# Minibinder variants against an HTH asnC-type domain-containing protein

Target, an HTH asnC-type domain-containing protein: MPKSSRKQIDADEKKILWELQKNSKESIDKIAKKCSFSRQKVWRIIKRLEDNKTIWGYHAVVDNEKINIKSYVMLLKRTNEPIGANIDKIIKDSLAEIGKQVGVNVQVNSYLHGIYDWMFCFTAEDIRQAKKFSEVLTREFSKYIAEIHILEEIFPLKKCESINPNLDKLKEYF

Starting minibinder: GLTLDDFDDEWDATLFYSLMSYFEDYLLDPFDESKGGGEWDEDDYKELDEIIQAAASAAMRALQ

Predicted starting complex, target first:
Amino acid sequence: MPKSSRKQIDADEKKILWELQKNSKESIDKIAKKCSFSRQKVWRIIKRLEDNKTIWGYHAVVDNEKINIKSYVMLLKRTNEPIGANIDKIIKDSLAEIGKQVGVNVQVNSYLHGIYDWMFCFTAEDIRQAKKFSEVLTREFSKYIAEIHILEEIFPLKKCESINPNLDKLKEYF
Amino acid sequence: GLTLDDFDDEWDATLFYSLMSYFEDYLLDPFDESKGGGEWDEDDYKELDEIIQAAASAAMRALQ
């Protein structure tokens, strides 16, 4: 009896991706038990997803308060200045260097459709450093940036499928 | 090794992965016993995967 239609293969991959998104340090044996798959099937699927770049990477989810850093969101709106085909190259290469120069860690870099055109989620020591990051970006890309807004994350309820273990403290902000 | 993209149509891909699942069901326990029943390292997974793919490929060829 065939067990592996294309549709079933897709469903199995999503099951494993779901477990990895919840805890990427989880062993193959534990993922296999949770998904009711064999160890070999889990290993083979993970290898395929890594090889075809469905999985980009693995990372820890950290309580920034315990390491004395803060999270920020920067929202940018473009001018009407044409950017051309090279904007991805300029932004990608220059952003990494600017982040290192200022000492911020950019965790999300997204081109958007909507009210804002670009979003960065990053960590910094404090709002001074976050503002320094925006100042350098404005200097480098002044022709293309119409608005920059910096938001400070007050309380992270959930990050990358990890729930804040101190979620009850949210009530203190209302 | 062979992937879903190596097949000309959906039926061949479905059959190949069904054969892989069949051989896996047959081979998993003897392979685990040959390794002592503990946790496998990366080389153990690669070795079993190669054995399963070879068996499934041979069966695919015999069915055509």
């Amino acid at each position: 009896m065939p067990k592996s239609s294309r549709k079933q293969i897709d469903a199995d991959e999503k099951k494993i991706l779901w477990e990895l998104q919840k805890n990427s340090k989880e062993s193959i044996d534990k993922i296999a038990k949770k998904c009711s798959f064999s160890r070999q099937k889990v290993w083979r699927i993970i290898k395929r997803l890594e090889d075809n770049k469905t999985i980009w990477g693995y990372h820890a989810v950290v309580d920034n308060e315990k390491i004395n850093i803060k999270s920020y969101v920067m929202l940018l709106k473009r001018t009407n200045e044409p950017i051309g085909a090279n904007i991805d190259k300029i932004i990608k290469d220059s952003l990494a260097e600017i982040g290192k120069q200022v000492g911020v860690n950019v965790q999300v870099n997204s081109y958007l459709h909507g009210i804002y055109d670009w979003m960065f989620c990053f960590t910094a020591e404090d709002i001074r450093q976050a503002k320094k990051f925006s100042e350098v970006l404005t200097r480098e890309f002044s022709k293309y940036i119409a608005e920059i807004h910096i938001l400070e994350e007050i309380f992270p309820l959930k990050k990358c499928e990890s729930i804040n273990p101190n979620l009850d403290k949210l009530k203190e902000y209302f | 090794g062979l992937t879903l993209d190596d097949f000309d149509d959906e039926w061949d891909a479905t059959l190949f992965y069904s054969l892989m699942s069949y051989f896996e069901d047959y081979l998993l326990d003897p392979f685990d016993e040959s390794k002592g029943g503990g946790e496998w390292d990366e080389d153990d997974y690669k070795e079993l995967d190669e054995i399963i793919q070879a068996a499934a490929s041979a069966a695919m060829r015999a069915l055509q």

All structures and outcomes here were predicted by computer, and none was measured.

## Glu14 and Ala18

With glutamate in place of the binder's Thr14 and alanine in place of Ser18, computed binding stayed about level. Position 14 traded packing against target Ser5 for Pro2, while Ala18 gave up a hydrogen bond to the backbone of target Lys3 and only grazed Met1. The starting design remained the current lead.

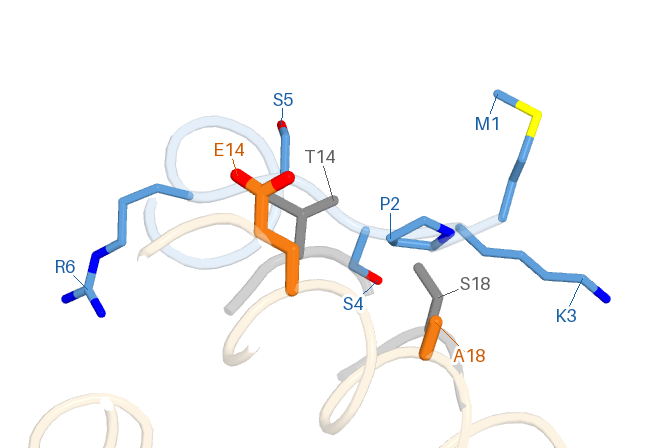
Glu14 and Ala18 near target Met1 through Arg6, with old side chains gray, new ones orange and target residues blue. Here and below, any dashes link polar atoms that lie close in one sampled model; only those that persist from model to model count as bonds in the text.

## Ser17, Asp21, Thr24 and Lys25

This variant put serine in place of Tyr17, aspartate in place of Ser21, threonine in place of Glu24 and lysine in place of Asp25. Computed binding fell sharply, and no reliable pose emerged. Glu24 and Asp25 had formed salt bridges with target Arg44 and Lys3, respectively. Removing both acids beside such a basic surface probably hurt, though the four effects could not be separated.

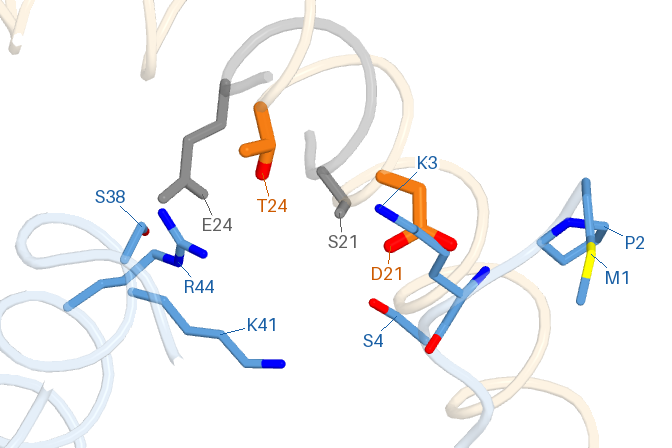
Thr24 and Asp21 laid onto the earlier pose, near target Lys3, Ser38, Lys41 and Arg44.

## Tyr5, Glu21, Asn42 and Ile45

Tyrosine in place of Asp5, glutamate in place of Ser21, asparagine in place of Glu42 and isoleucine in place of Tyr45 were together predicted to impair binding severely. Glu42 had paired with target Lys47, and Tyr45 had rested against target Ile28, Arg39, Gln40 and Trp43. The new pose was uncertain, but losing that charge and that broad ring were plausible causes.

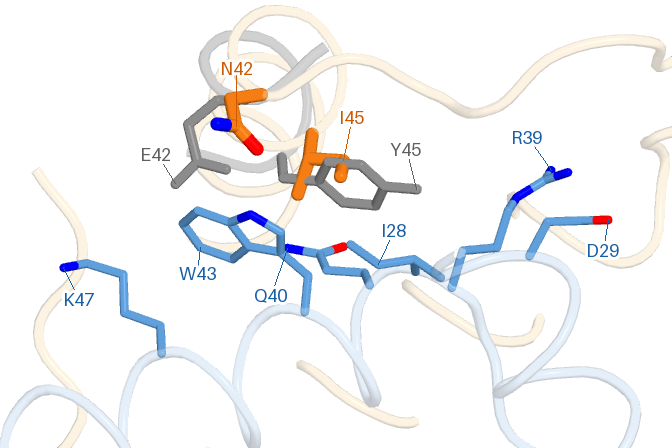
Ile45 and Asn42 with target Ile28, Arg39, Gln40, Trp43 and Lys47.

## Pro17

Proline in place of Tyr17 made little difference to computed binding and was not kept. Packing against target Ser4 and Ile9 disappeared, the binder shifted, and its Met20 left target Arg44. The contacts did not explain why these losses, or a proline in a helix, were tolerated.

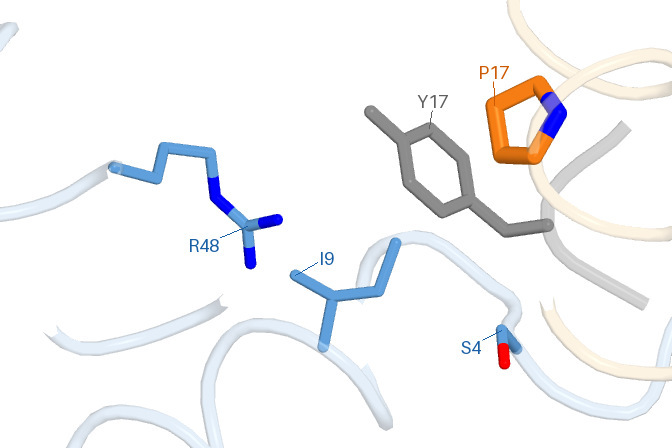
Proline in place of Tyr17, with target Ser4, Ile9 and Arg48.

## Leu13, Tyr24, Leu40 and Glu46

Computed binding dropped steeply with leucine in place of Ala13, tyrosine in place of Glu24, leucine in place of Trp40 and glutamate in place of Lys46. The binder could no longer be placed reliably. Besides its salt bridge, Glu24 had made hydrogen bonds to target Ser38 and the Lys41 backbone, a network tyrosine was unlikely to reproduce. Disturbing the packing of Trp40 on target Arg39, or Lys46 on target Trp43, may also have mattered.

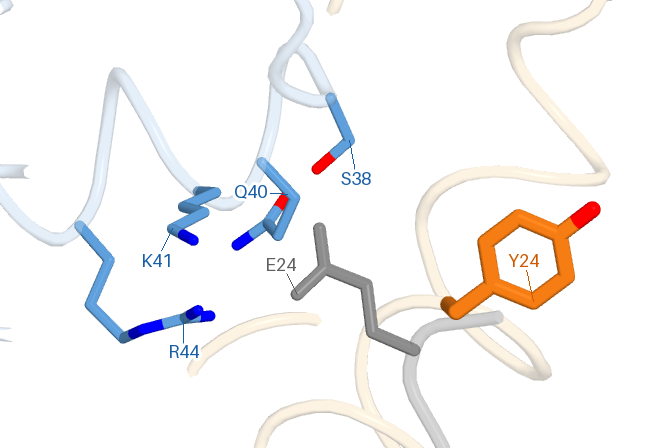
Tyr24 laid onto the earlier pose, among target Ser38, Gln40, Lys41 and Arg44.

## Leu13, Phe19, Trp24 and Glu46

Leucine in place of Ala13 and glutamate in place of Lys46 came next with phenylalanine in place of Leu19 and tryptophan in place of Glu24. Computed binding went far down, leaving no trustworthy pose. Trp40 was intact this time, and positions 13 and 19 had lacked steady target contacts, so suspicion fell on positions 24 and 46.

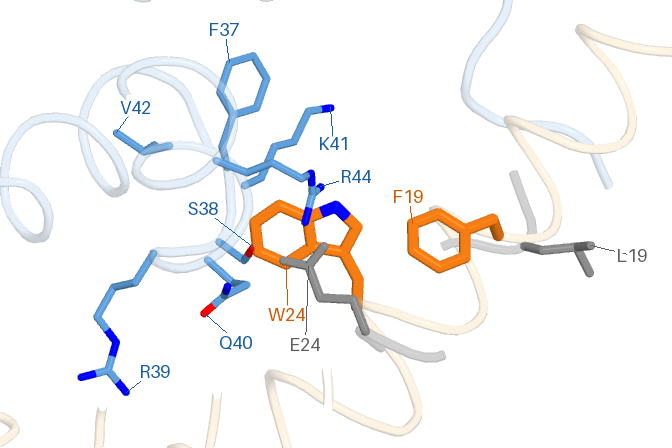
Trp24 and Phe19 laid onto the earlier pose, with target Phe37 through Val42 and Arg44.

## Trp24 and Leu40

Pairing tryptophan in place of Glu24 with leucine in place of Trp40 was predicted to impair binding greatly, and the pose was unresolved. Every variant lacking Glu24 had fared badly, suggesting that an acid suited the site beside target Arg44, although Glu24 was never changed alone.

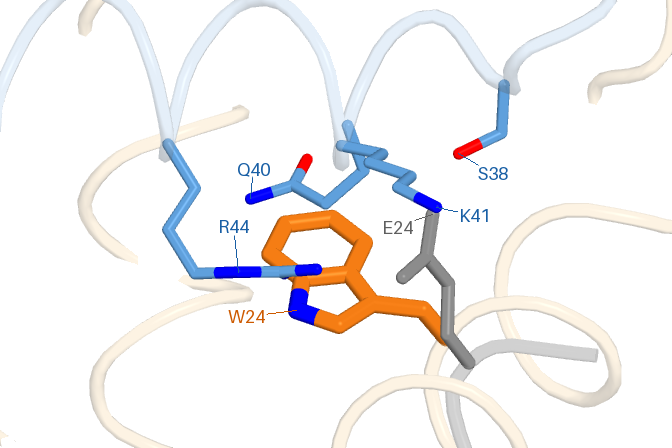
Trp24 laid onto the earlier pose, beside target Ser38, Gln40, Lys41 and Arg44.

## Pro49

A single mutation, proline in place of Asp49, sent computed binding sharply down. Asp49 had touched target Trp43 and formed a salt bridge with target Arg44. Proline lacks both the charge and the backbone hydrogen that helps hold a helix together. With no dependable pose, either loss remained a possible explanation.

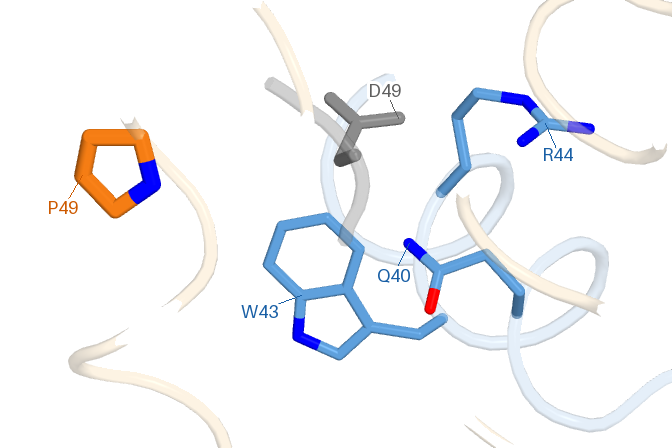
Pro49 laid onto the earlier pose, near target Gln40, Trp43 and Arg44.

## Gln45

Glutamine in place of Tyr45 caused a large fall in computed binding and left the binder's placement uncertain. This isolated the tyrosine that had nestled among target Ile28, Arg39, Gln40 and Trp43. Its hydrogen bond to Gln40 used the binder's backbone, which glutamine could also supply, so the missing aromatic surface was the likelier problem.

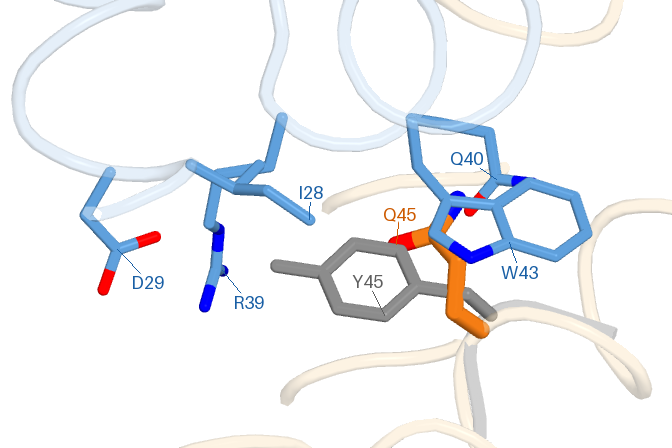
Gln45 laid onto the earlier pose, facing target Ile28, Arg39, Gln40 and Trp43.

## Leu20

With leucine in place of Met20, computed binding went up, and this variant became the current lead. Both side chains lay against target Arg44, but the less flexible leucine may have seated the first helix better. Elsewhere, binder Leu4 gained packing and Asp5 a salt bridge with target Arg48, and binder Trp11 reached target Lys3. Binder Glu24 lost its two hydrogen bonds, which were apparently dispensable.

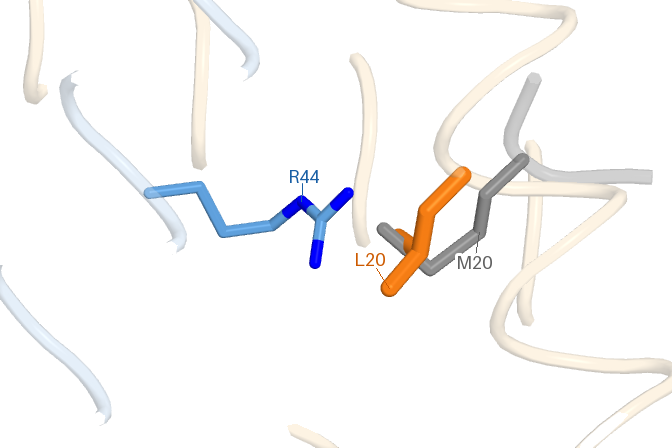
Leucine in place of Met20, beside target Arg44.

## Asp53

Aspartate in place of Gln53 was predicted to impair binding. Gln53 had only brushed target Arg44, and the shorter aspartate found no steady partner despite its complementary charge. The binder's Asp5 and Trp11 lost their new contacts, Thr14 lost a hydrogen bond to target Ser4, and binder Glu39 approached the like-charged target Asp29. The cost therefore seemed indirect.

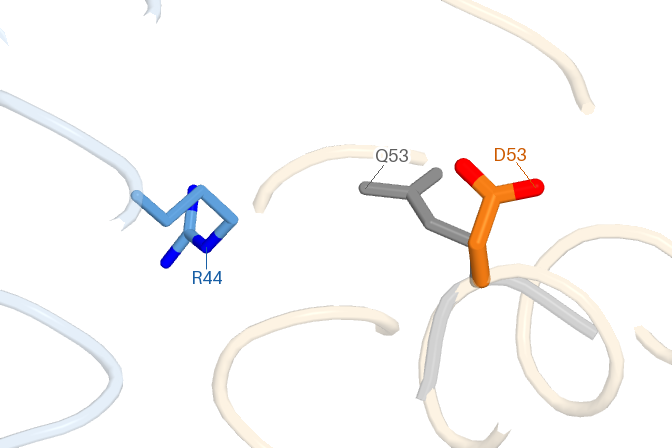
Aspartate in place of Gln53, with target Arg44.

## Phe17 and Pro18

Phenylalanine in place of Tyr17 and proline in place of Ser18 lowered computed binding drastically, with no credible pose. In the current lead, Tyr17 hydrogen-bonded to target Asp12, and Ser18 to target Pro2 and Ser4. The mutations removed both hydroxyls, and proline may have distorted the helix. Since position 17 had tolerated a harsher change in the starting design, Pro18 was the stronger suspect.

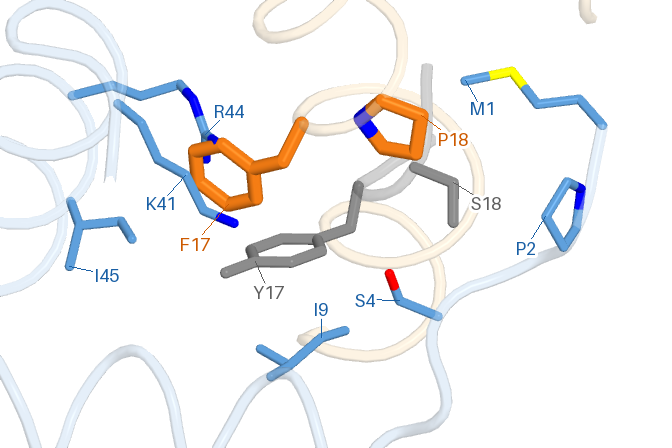
Phe17 and Pro18 laid onto the earlier pose, near target Pro2, Ser4, Ile9 and Lys41.

## Arg35 and Asp42

Computed binding rose with arginine in place of Lys35 and aspartate in place of Glu42, and both were carried forward. Asp42 preserved the hydrogen bond and packing with target Trp43 and the salt bridge with target Lys47. Position 35 had no steady target contact before or after. Binder Leu28 newly met target Arg39, but the contacts did not reveal which mutation helped.

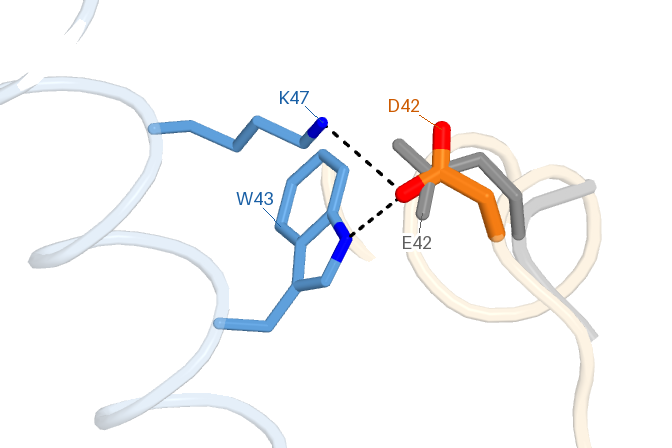
Aspartate in place of Glu42, beside target Trp43 and Lys47.

## Gln28, Thr41, Glu42 and Glu55

This variant had glutamine in place of Leu28, threonine in place of Asp41, glutamate in place of Asp42 and glutamate in place of Ala55. It was predicted to improve binding and became the current lead.

Where leucine had simply leaned on target Arg39, Gln28 hydrogen-bonded to that residue's backbone and packed against target Ser38. The backbone of binder Gly38 also gained a hydrogen bond to Arg39. These polar contacts may explain the gain, though no mutation was isolated. Glu42 held on to target Trp43 without the Lys47 salt bridge, and binder positions 41 and 55 made no steady contact.

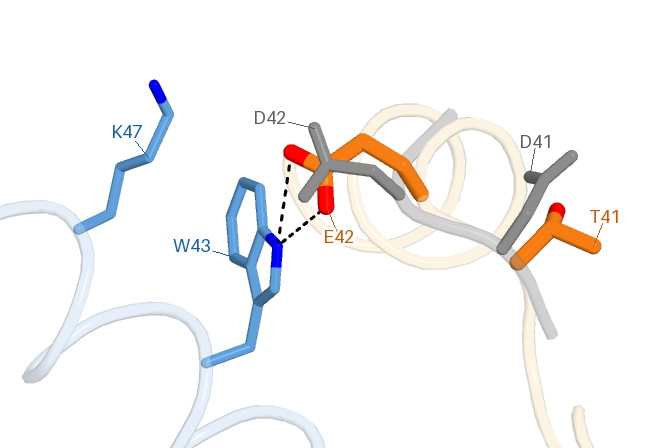
Glu42 and Thr41 with target Trp43 and Lys47.

## Glu11 and Ala18

Glutamate in place of Trp11, together with alanine in place of Ser18, brought computed binding far down and left the pose undetermined. Both original residues had packed against target Lys3, and Ser18 had hydrogen-bonded to target Ser4. The earlier tolerance of Ala18 pointed toward the lost tryptophan, but Ser18 had more contacts by now and may have mattered too.

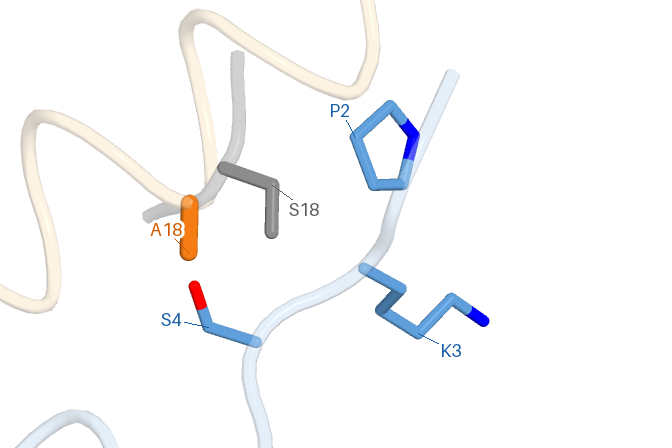
Ala18 laid onto the earlier pose, near target Pro2, Lys3 and Ser4.

## Glu5 and His20

With glutamate in place of Asp5 and histidine in place of Leu20, computed binding fell heavily. Glu5 kept the charge but lost the salt bridge to target Arg48, and His20 scarcely reached target Arg44. The pose shifted, costing binder Leu4, Trp11 and Thr14 packing contacts. Either the longer acid or the more polar ring may have unseated the binder.

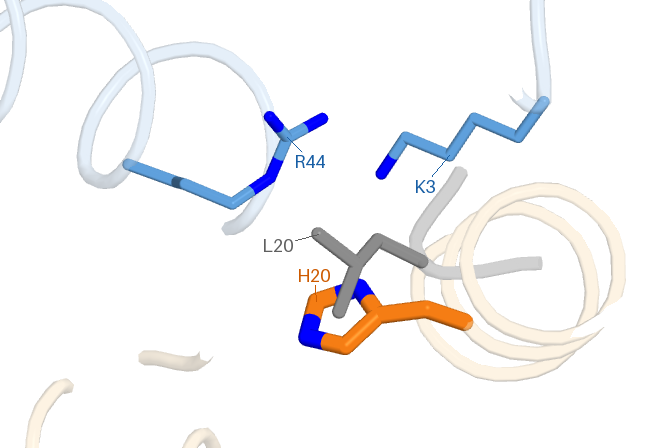
Histidine in place of Leu20, with target Lys3 and Arg44.

## Asp42 and Arg48

Aspartate in place of Glu42 and arginine in place of the binder's Leu48 were predicted to impair binding severely, and gave no reliable pose. Asp42 had served in an earlier lead, making the arginine the likelier cause. Leu48 had packed against target Gln40, and a long, positive side chain probably fitted poorly in that basic neighborhood.

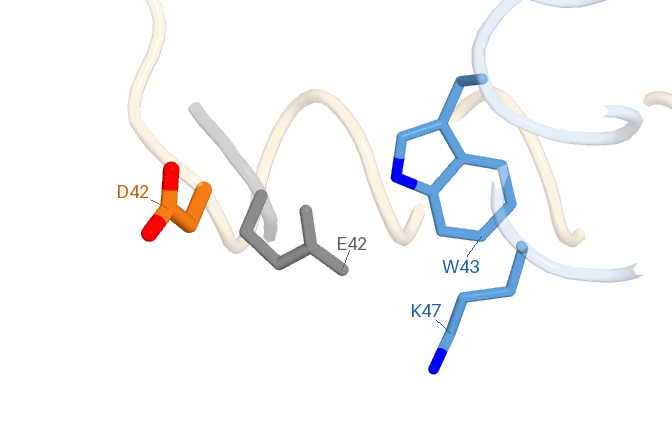
Asp42 laid onto the earlier pose, beside target Trp43 and Lys47.

## Glu38

Glutamate in place of Gly38 left computed binding essentially unchanged, so the current lead stood. The loop lost its backbone hydrogen bond to target Arg39, and binder Leu15 and Ser18 stopped packing against target Lys3. Glu38 made no steady contact in return, suggesting that those interactions contributed little.

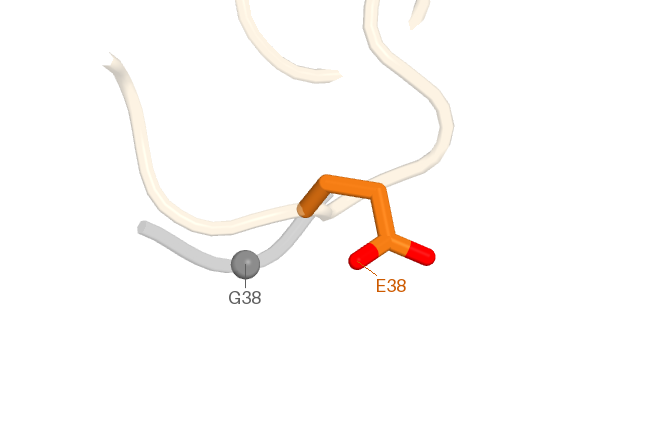
Glutamate in place of Gly38, with no target residue close enough to be drawn.

## The resulting design

The best design overall carried leucine in place of Met20, glutamine in place of Leu28, arginine in place of Lys35, threonine in place of Asp41 and glutamate in place of Ala55. Its computed binding was far above that of the start, and its interface was modelled with confidence.

Final sequence: GLTLDDFDDEWDATLFYSLLSYFEDYLQDPFDESRGGGEWTEDDYKELDEIIQAEASAAMRALQ

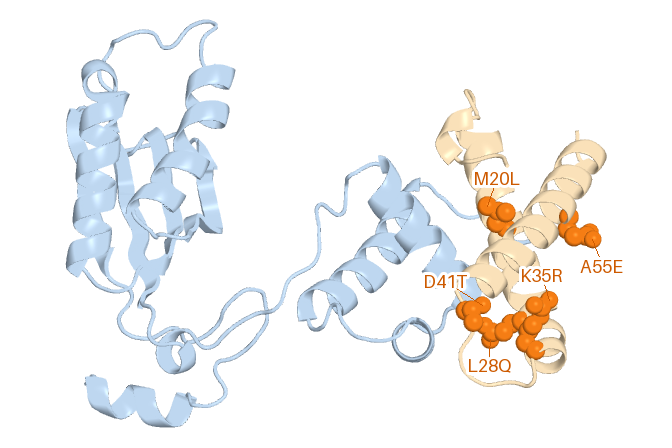
The whole final complex, with the target pale blue, the binder pale orange and side chains that differ from the start as orange spheres.

## What this target wants from a binder

The predictions favored a binder that combined acids with aromatic and aliphatic packing, covering the target's basic helix from Arg39 to Arg48 and its N-terminal segment. The clearest single preference was for the broad ring of binder Tyr45, set among target Ile28, Arg39, Gln40 and Trp43. Leucine was favored over methionine at binder position 20, against target Arg44.

Combined mutations gave less direct support to Glu24 opposite target Arg44, Asp5 opposite target Arg48, Leu48 on target Gln40 and Gln28 at the backbone of target Arg39. The same held for Trp11 and Ser18 near target Lys3. Binder position 42 accepted either acid beside target Trp43.

The predictions disfavored proline in place of Asp49 and aspartate at binder position 53, along with variants carrying proline at 18, histidine at 20, an uncharged residue at 24 or arginine at 48. Extra negative charge was not enough by itself: the favored designs placed their acids within reach of a basic partner and kept the surrounding packing intact.